# Changing a minibinder against an Asp23/Gls24 family protein

The target is an Asp23/Gls24 family envelope stress response protein from a Tissierellia bacterium. Its binding site spans several strands, with neighboring helices and loops.

Target sequence: MSIIKNYKHGIHVISEEVIEEIAYKAASECYGVVDLSPKSAGSVRSLLKMDPSNRGVKIEIVDNCVNVTLFLILRYGVKVSVVARNVMDNVKYKIEDLLDIPVESVNVSIEGVSTGE

Starting minibinder, 93 residues: SPHYFVDPKGDKVYMLWLRNAETGEPLTNYPIQPRKKGNTLILTLEDPDTGETVTAEVEVDEDLQVGEEQTETVTVETDDGELTFTVTVLREN

All structures and binding outcomes here are computed predictions, and none comes from an experiment.

At the start, the binder's first strand runs along the target strand containing Asn107 and Val108, while its third and fourth strands reach target Val62 and Lys58. Each mutant is made from, and compared with, the current lead, the best binder so far. Its changes carry forward only if it becomes the new lead.

## 1. Pro48Val

Binder Pro48 sits in a loop and grazes target Arg45. In the presence of Pro48Val, predicted binding appears diminished. The mutant has no reliable placement on the target, so contacts cannot explain the loss.

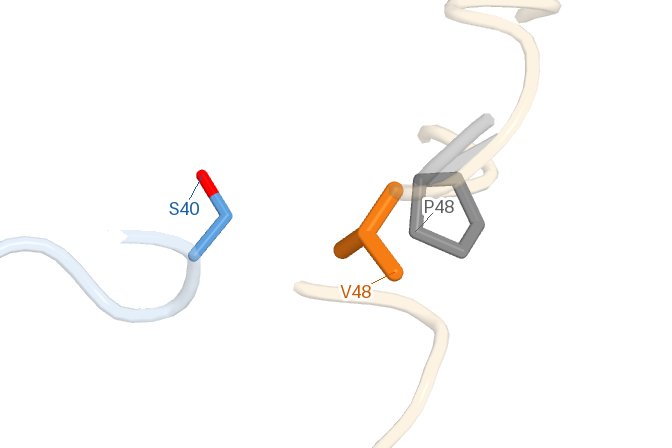
Pro48Val overlaid on the earlier pose near target Ser40, with the old side chain gray, the new one orange and the target blue. Only one of the repeated predictions is pictured each time, with dashes for its possible hydrogen bonds; the text follows the consensus of the predictions, so the two can differ.

## 2. Gln33Ser

Gln33, on the binder's third strand, rests against target Lys58. With Gln33Ser on the binder, predicted binding is about flat, and the current lead stays.

Serine only brushes target Lys58 and Phe71, and the binder shifts. Its Tyr4 gains a backbone hydrogen bond with target Ile110 but leaves target Val80. Such gains and losses may cancel.

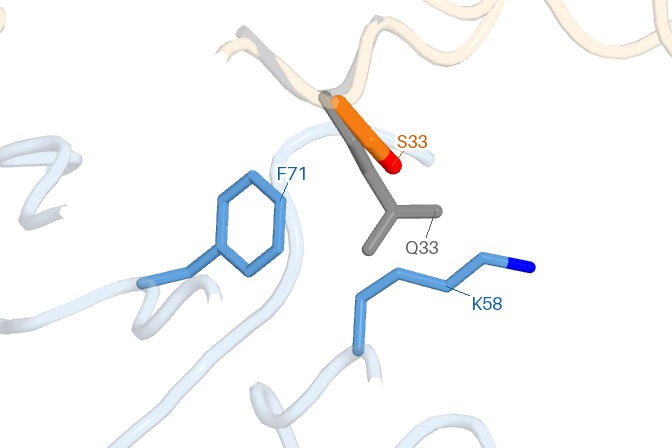
Gln33Ser near target Lys58 and Phe71, with the old binder overlaid on the new pose.

## 3. Val6Trp

Val6, on the binder's first strand, touches Met88 on a target helix. The change under evaluation is Val6Trp, and the result is a looser predicted binder than the current lead. No dependable pose emerges to show why.

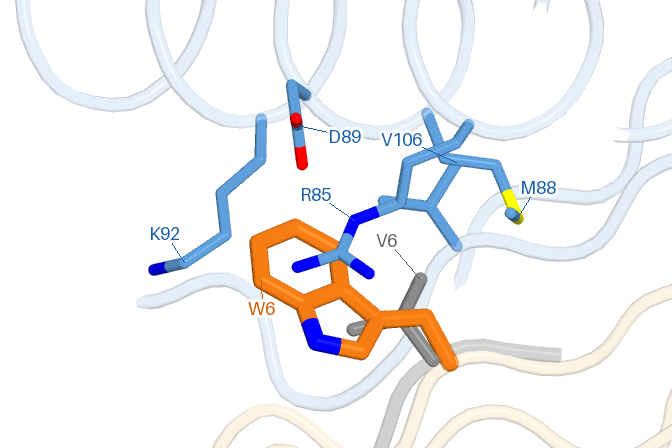
Val6Trp among target Arg85, Met88, Asp89, Lys92 and Val106.

## 4. Pro8Ser

Binder Pro8 lies in a loop against target Glu104. Should Pro8Ser be adopted, the target is expected to be held more weakly. Serine's contacts are uncertain, but proline's ring may help keep this loop in shape.

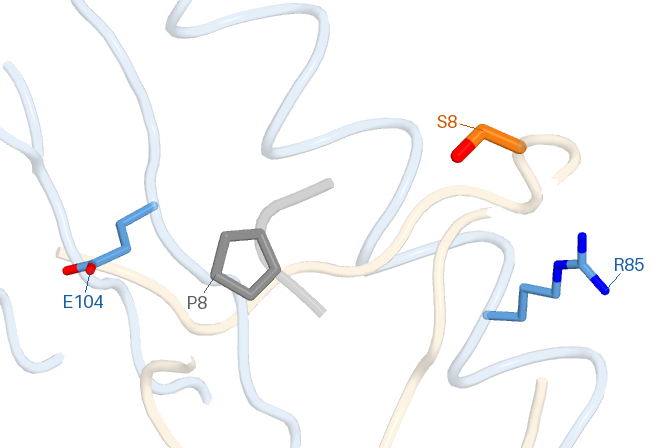
Pro8Ser overlaid on the earlier pose near target Arg85 and Glu104.

## 5. Tyr4Trp and Glu46Pro

Binder Tyr4 nestles among target Val80, Ser81, Ala84, Met88 and Ile110, while fourth-strand Glu46 forms a salt bridge with target Lys58. With Tyr4Trp and Glu46Pro present, modelled binding appears diminished.

The pose is unresolved. Tryptophan may crowd the helix, and proline removes a charge and suits strands poorly, but neither change can be singled out.

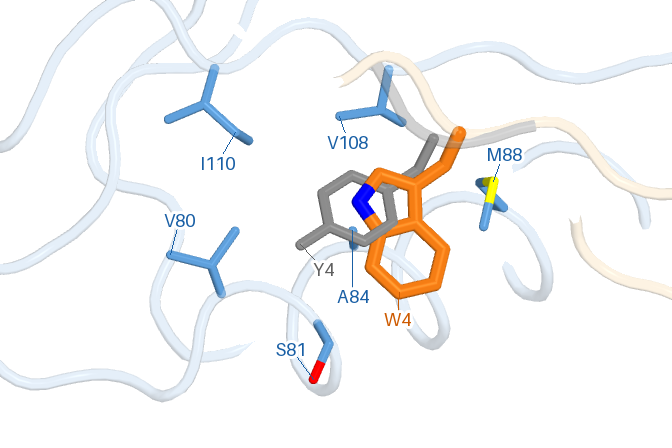
Tyr4Trp beside target Val80, Ala84, Met88 and Ile110.

## 6. Arg35Tyr and Glu92Lys

Arg35, on the binder's third strand, lies across target Val62, Asn67 and Glu104, and binder Glu92 skims target Ser81. Arg35Tyr and Glu92Lys together send predicted binding down against the current lead. Both alter charge, but without a trustworthy pose the cause stays open.

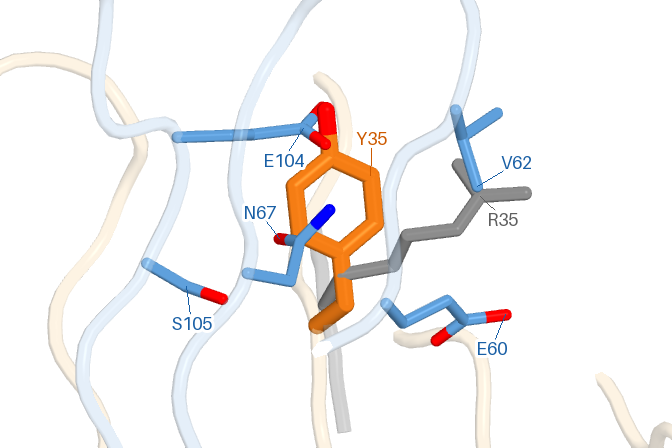
Arg35Tyr overlaid on the earlier pose near target Val62, Asn67 and Glu104.

## 7. Val6Trp and Pro48Val

Binder Val6 touches target Met88, and binder Pro48 just reaches target Arg45. Here Val6Trp and Pro48Val are evaluated together, and the result is a tighter predicted binder. It becomes the current lead, carrying both changes forward.

Trp6 spreads over target Met88, Asp89 and Lys92 and makes a backbone hydrogen bond with target Val106. Val48 meets target Ser40, and its backbone bonds to target Ser43. Binder His3 also gains a hydrogen bond to target Asn107. Each change was unfavorable alone, so they may support a fit that neither can sustain separately.

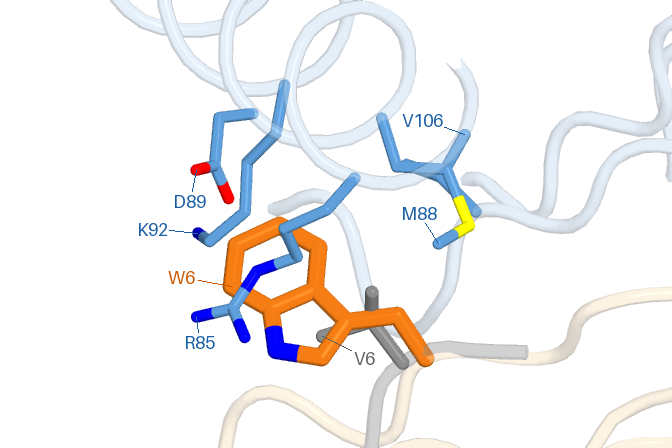
Val6Trp with target Met88, Asp89, Lys92 and Val106.

## 8. Phe5Asn and Gln33Ser

Phe5, on the binder's first strand, covers target Ser105 and Asn107, while binder Gln33 touches target Lys58. Should Phe5Asn and Gln33Ser be adopted, the predicted hold on the target is far weaker.

No clear pose results. Gln33Ser made little difference earlier, which casts suspicion on Phe5Asn, although the lead has since changed.

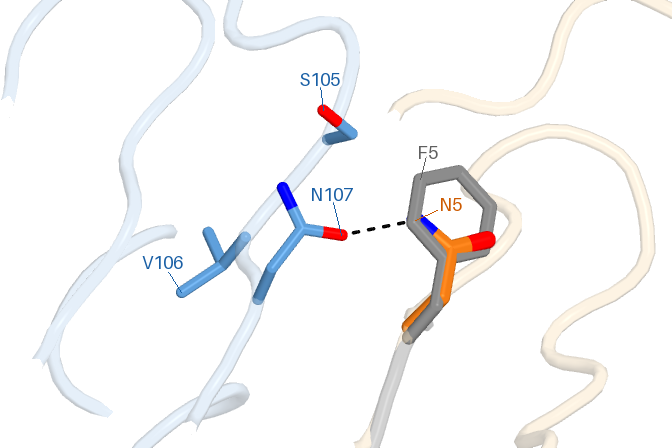
Phe5Asn beside target Ser105, Val106 and Asn107.

## 9. His3Phe

His3, on the binder's first strand, hydrogen-bonds to target Asn107 and also touches target Val108 and Ser109. In the presence of His3Phe, predicted binding appears greatly diminished. The mutant cannot be placed with confidence, plausibly because phenylalanine's ring lacks histidine's hydrogen-bonding nitrogens.

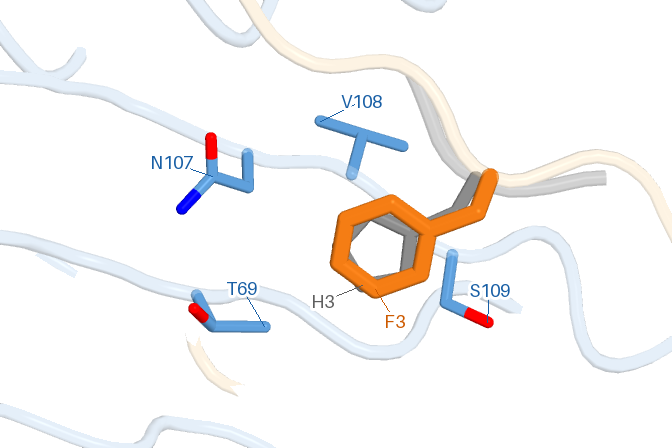
His3Phe near target Thr69, Asn107, Val108 and Ser109.

## 10. Phe5Tyr and Pro34Phe

Binder Phe5 lies on target Ser105 and Asn107. Third-strand Pro34 touches the same asparagine and bonds to it through its backbone. With Phe5Tyr and Pro34Phe on the binder, computed binding is down against the current lead.

Both positions keep their contacts, but binder His3 loses target Asn107 and Val108. Added bulk at either position may displace it.

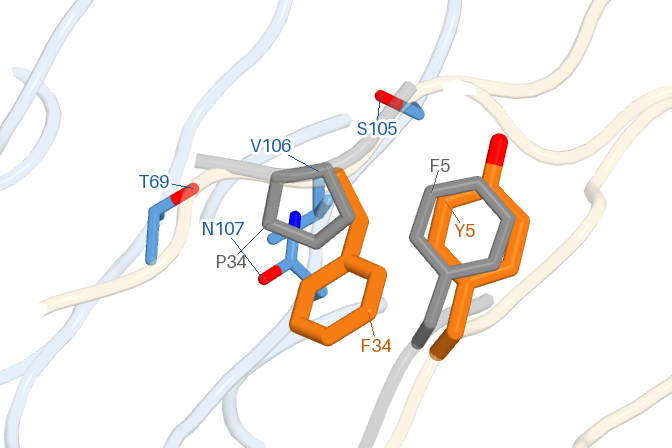
Phe5Tyr and Pro34Phe around target Thr69, Ser105 and Asn107.

## 11. Phe5Asn

Binder Phe5 rests its ring on target Ser105 and Asn107. This time Phe5Asn is evaluated alone, and the mutant is predicted to bind far more loosely than the current lead.

The loss therefore does not require Gln33Ser. The pose is uncertain, but asparagine offers less packing surface and may destabilize the strand.

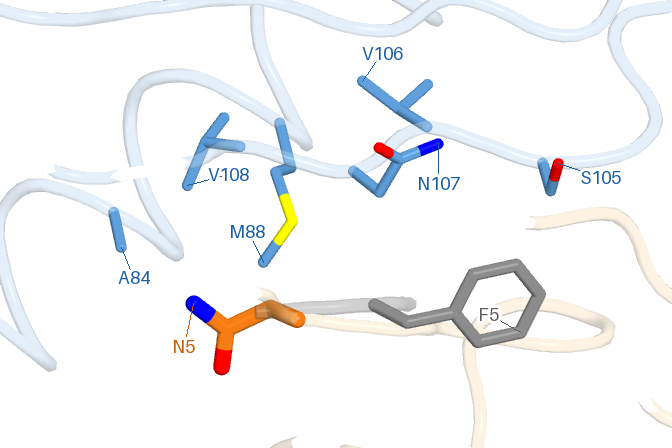
Phe5Asn overlaid on the earlier pose near target Met88, Ser105 and Asn107.

## 12. Arg35Gln and Asp49Tyr

Binder Arg35 leans on target Val62 and Asn67, while Asp49, in a binder loop, grazes target Ser43 and Arg45. Should Arg35Gln and Asp49Tyr be adopted, the target is expected to be held much more weakly.

No reliable contacts emerge. Removing a positive charge near target Glu104 could matter, but so could the bulky tyrosine.

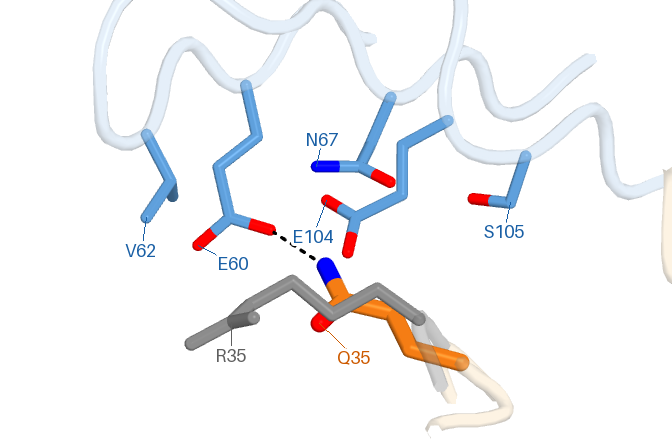
Arg35Gln among target Glu60, Val62, Asn67 and Glu104.

## 13. Trp6Lys and Val48Tyr

Binder Trp6 covers target Met88, Asp89 and Lys92, and binder Val48 sits against target Ser40. In the presence of Trp6Lys and Val48Tyr, modelled binding appears diminished.

Lys6 still touches target Met88 and forms a salt bridge with target Asp89, while Tyr48 hydrogen-bonds to the backbone of target Lys39 and Ser40. However, binder Phe5 and Pro8 lose packing contacts. The new polar interactions apparently do not repay the lost packing, though the two changes cannot be separated.

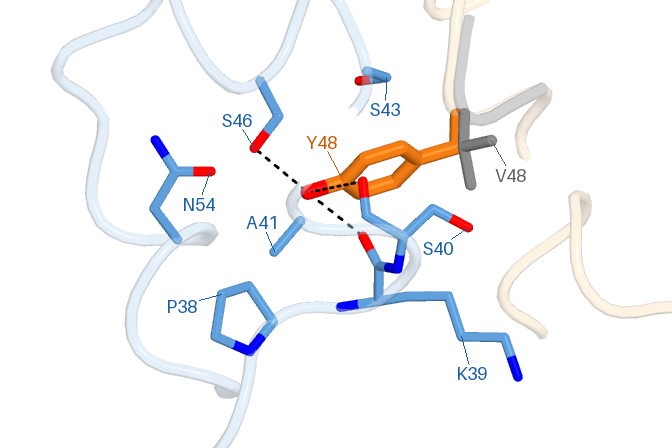
Val48Tyr beside target Lys39, Ser40 and Ser43.

## 14. Arg35Leu

Binder Arg35 stretches over target Val62 and Asn67. Arg35Leu on the binder takes predicted binding sharply down from the current lead.

The mutant has no settled pose, but this change isolates position 35. Arginine's length and charge probably suit a patch bordered by acidic residues better than a purely hydrophobic side chain does.

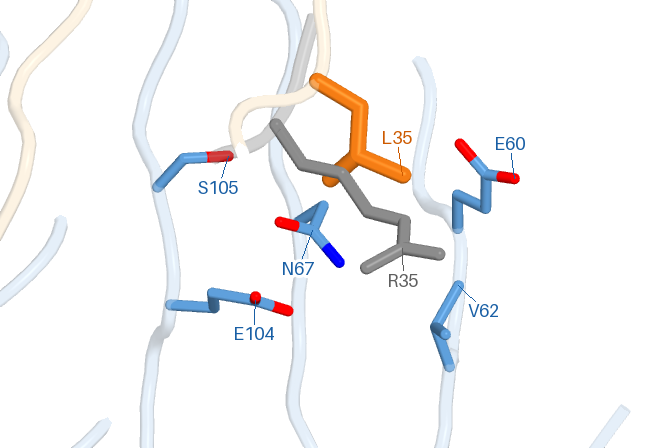
Arg35Leu among target Glu60, Val62, Asn67 and Glu104.

## 15. Lys36Gln

Lys36, on the binder's third strand, makes only glancing contact with target Glu104. When Lys36Gln is evaluated, the result is a far looser predicted binder than the current lead.

The pose is unreliable, and so slight a contact does not explain the drop. Longer-range attraction to the acidic patch is one possibility.

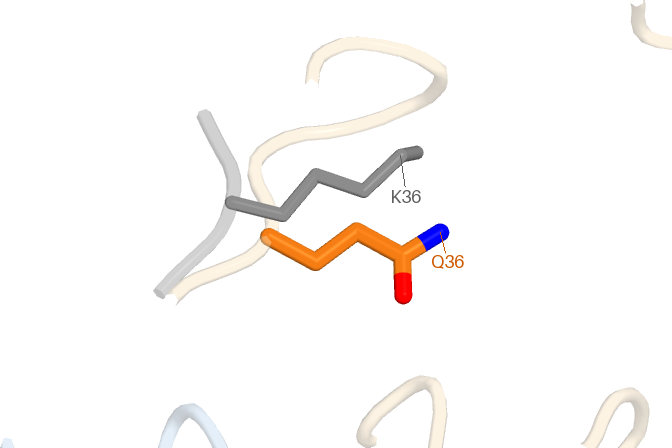
Lys36Gln, with no target residue close enough to be drawn.

## 16. Pro2Trp

Pro2, in the binder's opening loop, rests on target Ile110, and their backbones share a hydrogen bond. Should Pro2Trp be adopted, the predicted hold on the target weakens. Tryptophan's placement is uncertain, but compact, rigid proline may position this end of the chain better.

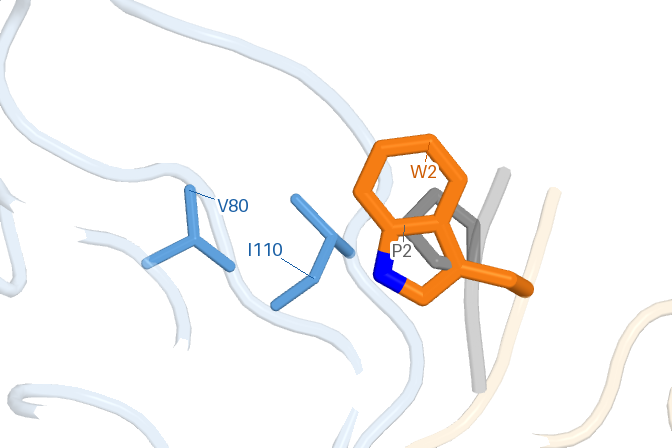
Pro2Trp near target Val80 and Ile110.

## 17. Glu46Leu

Binder Glu46 forms salt bridges with target Arg45 and Lys58. With Glu46Leu present, computed binding appears diminished. No convincing pose is found, and the likely cost is the negative charge that complemented both basic residues.

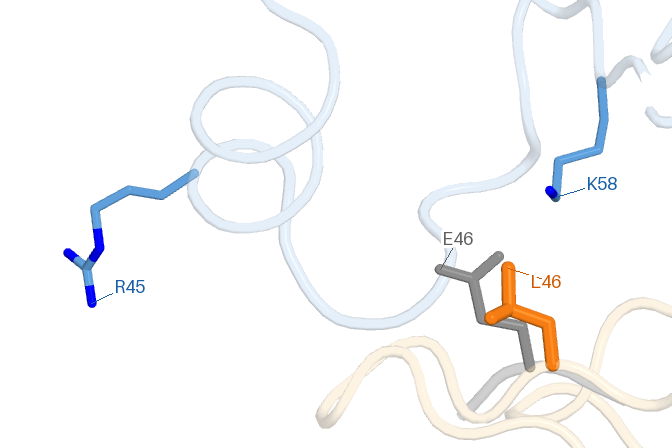
Glu46Leu near target Arg45 and Lys58.

## 18. Pro34Ala

Binder Pro34 meets target Asn107 through packing and a backbone hydrogen bond. Pro34Ala on the binder takes predicted binding sharply up, and this mutant becomes the current lead.

The Ala34 backbone bonds to both target Ser105 and Asn107. Binder Gln33 gains a hydrogen bond to target Thr69, and binder Trp6 and Val13 gain packing on target Val106 and Met88, respectively, although binder His3 and Tyr4 lose some.

Replacing proline frees a backbone NH and may let the strand settle against the target. Phenylalanine frees it too, yet brought no gain alongside Phe5Tyr, so small size may also matter.

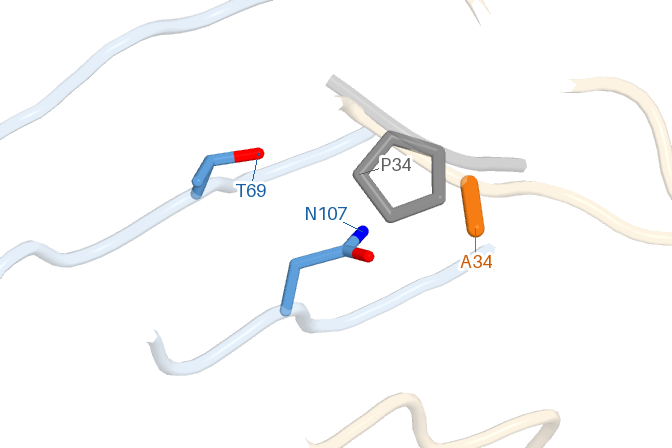
Pro34Ala beside target Thr69 and Asn107.

## 19. His3Phe

In the current lead, His3 touches and hydrogen-bonds to target Asn107. His3Phe is now evaluated with Ala34 in place, and the result is a far looser predicted binder.

Phe3 lies against target Asn107 and Ser109 without the hydrogen bond. Binder Gln33 loses its bond to target Thr69, and binder Arg35 its salt bridge with target Glu104. Histidine's polar contact may thus help align the wider interface.

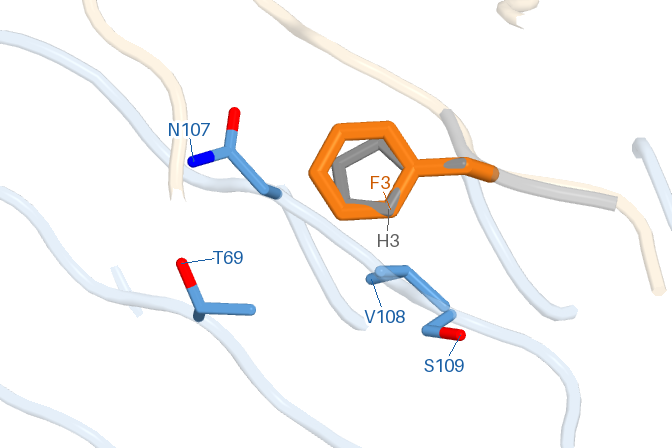
His3Phe near target Thr69, Asn107, Val108 and Ser109.

## What the target wants from a binder

The best design overall is mutant 18, carrying Val6Trp, Pro34Ala and Pro48Val. It is predicted to bind far better than the starting design, with a confidently modelled interface.

Final sequence: SPHYFWDPKGDKVYMLWLRNAETGEPLTNYPIQARKKGNTLILTLEDVDTGETVTAEVEVDEDLQVGEEQTETVTVETDDGELTFTVTVLREN

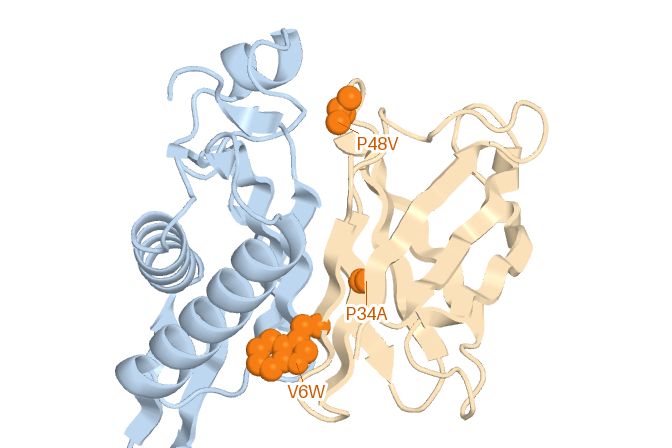
The final complex, with the target pale blue, the binder pale orange and the changed side chains as orange spheres.

The predictions favor a binder whose backbone at positions 2, 4 and 6 pairs with target Ile110, Val108 and Val106. Along this stretch they prefer compact Pro2, hydrogen-bonding His3 and aromatic Phe5, with Tyr4 and Trp6 against the target helix and Pro8 in the following loop. Trp6 and Val48 are favored as a pair, since each alone lowers predicted binding.

On the binder's third strand, the predictions favor small alanine at position 34, followed by positively charged Arg35 and Lys36 near target Glu104. On the fourth, they favor acidic Glu46 facing target Arg45 and Lys58.

The changes to avoid most are those with the largest predicted costs: a nonpolar ring at binder position 3, a small polar side chain at 5, and loss of the positive residue at 35 or 36.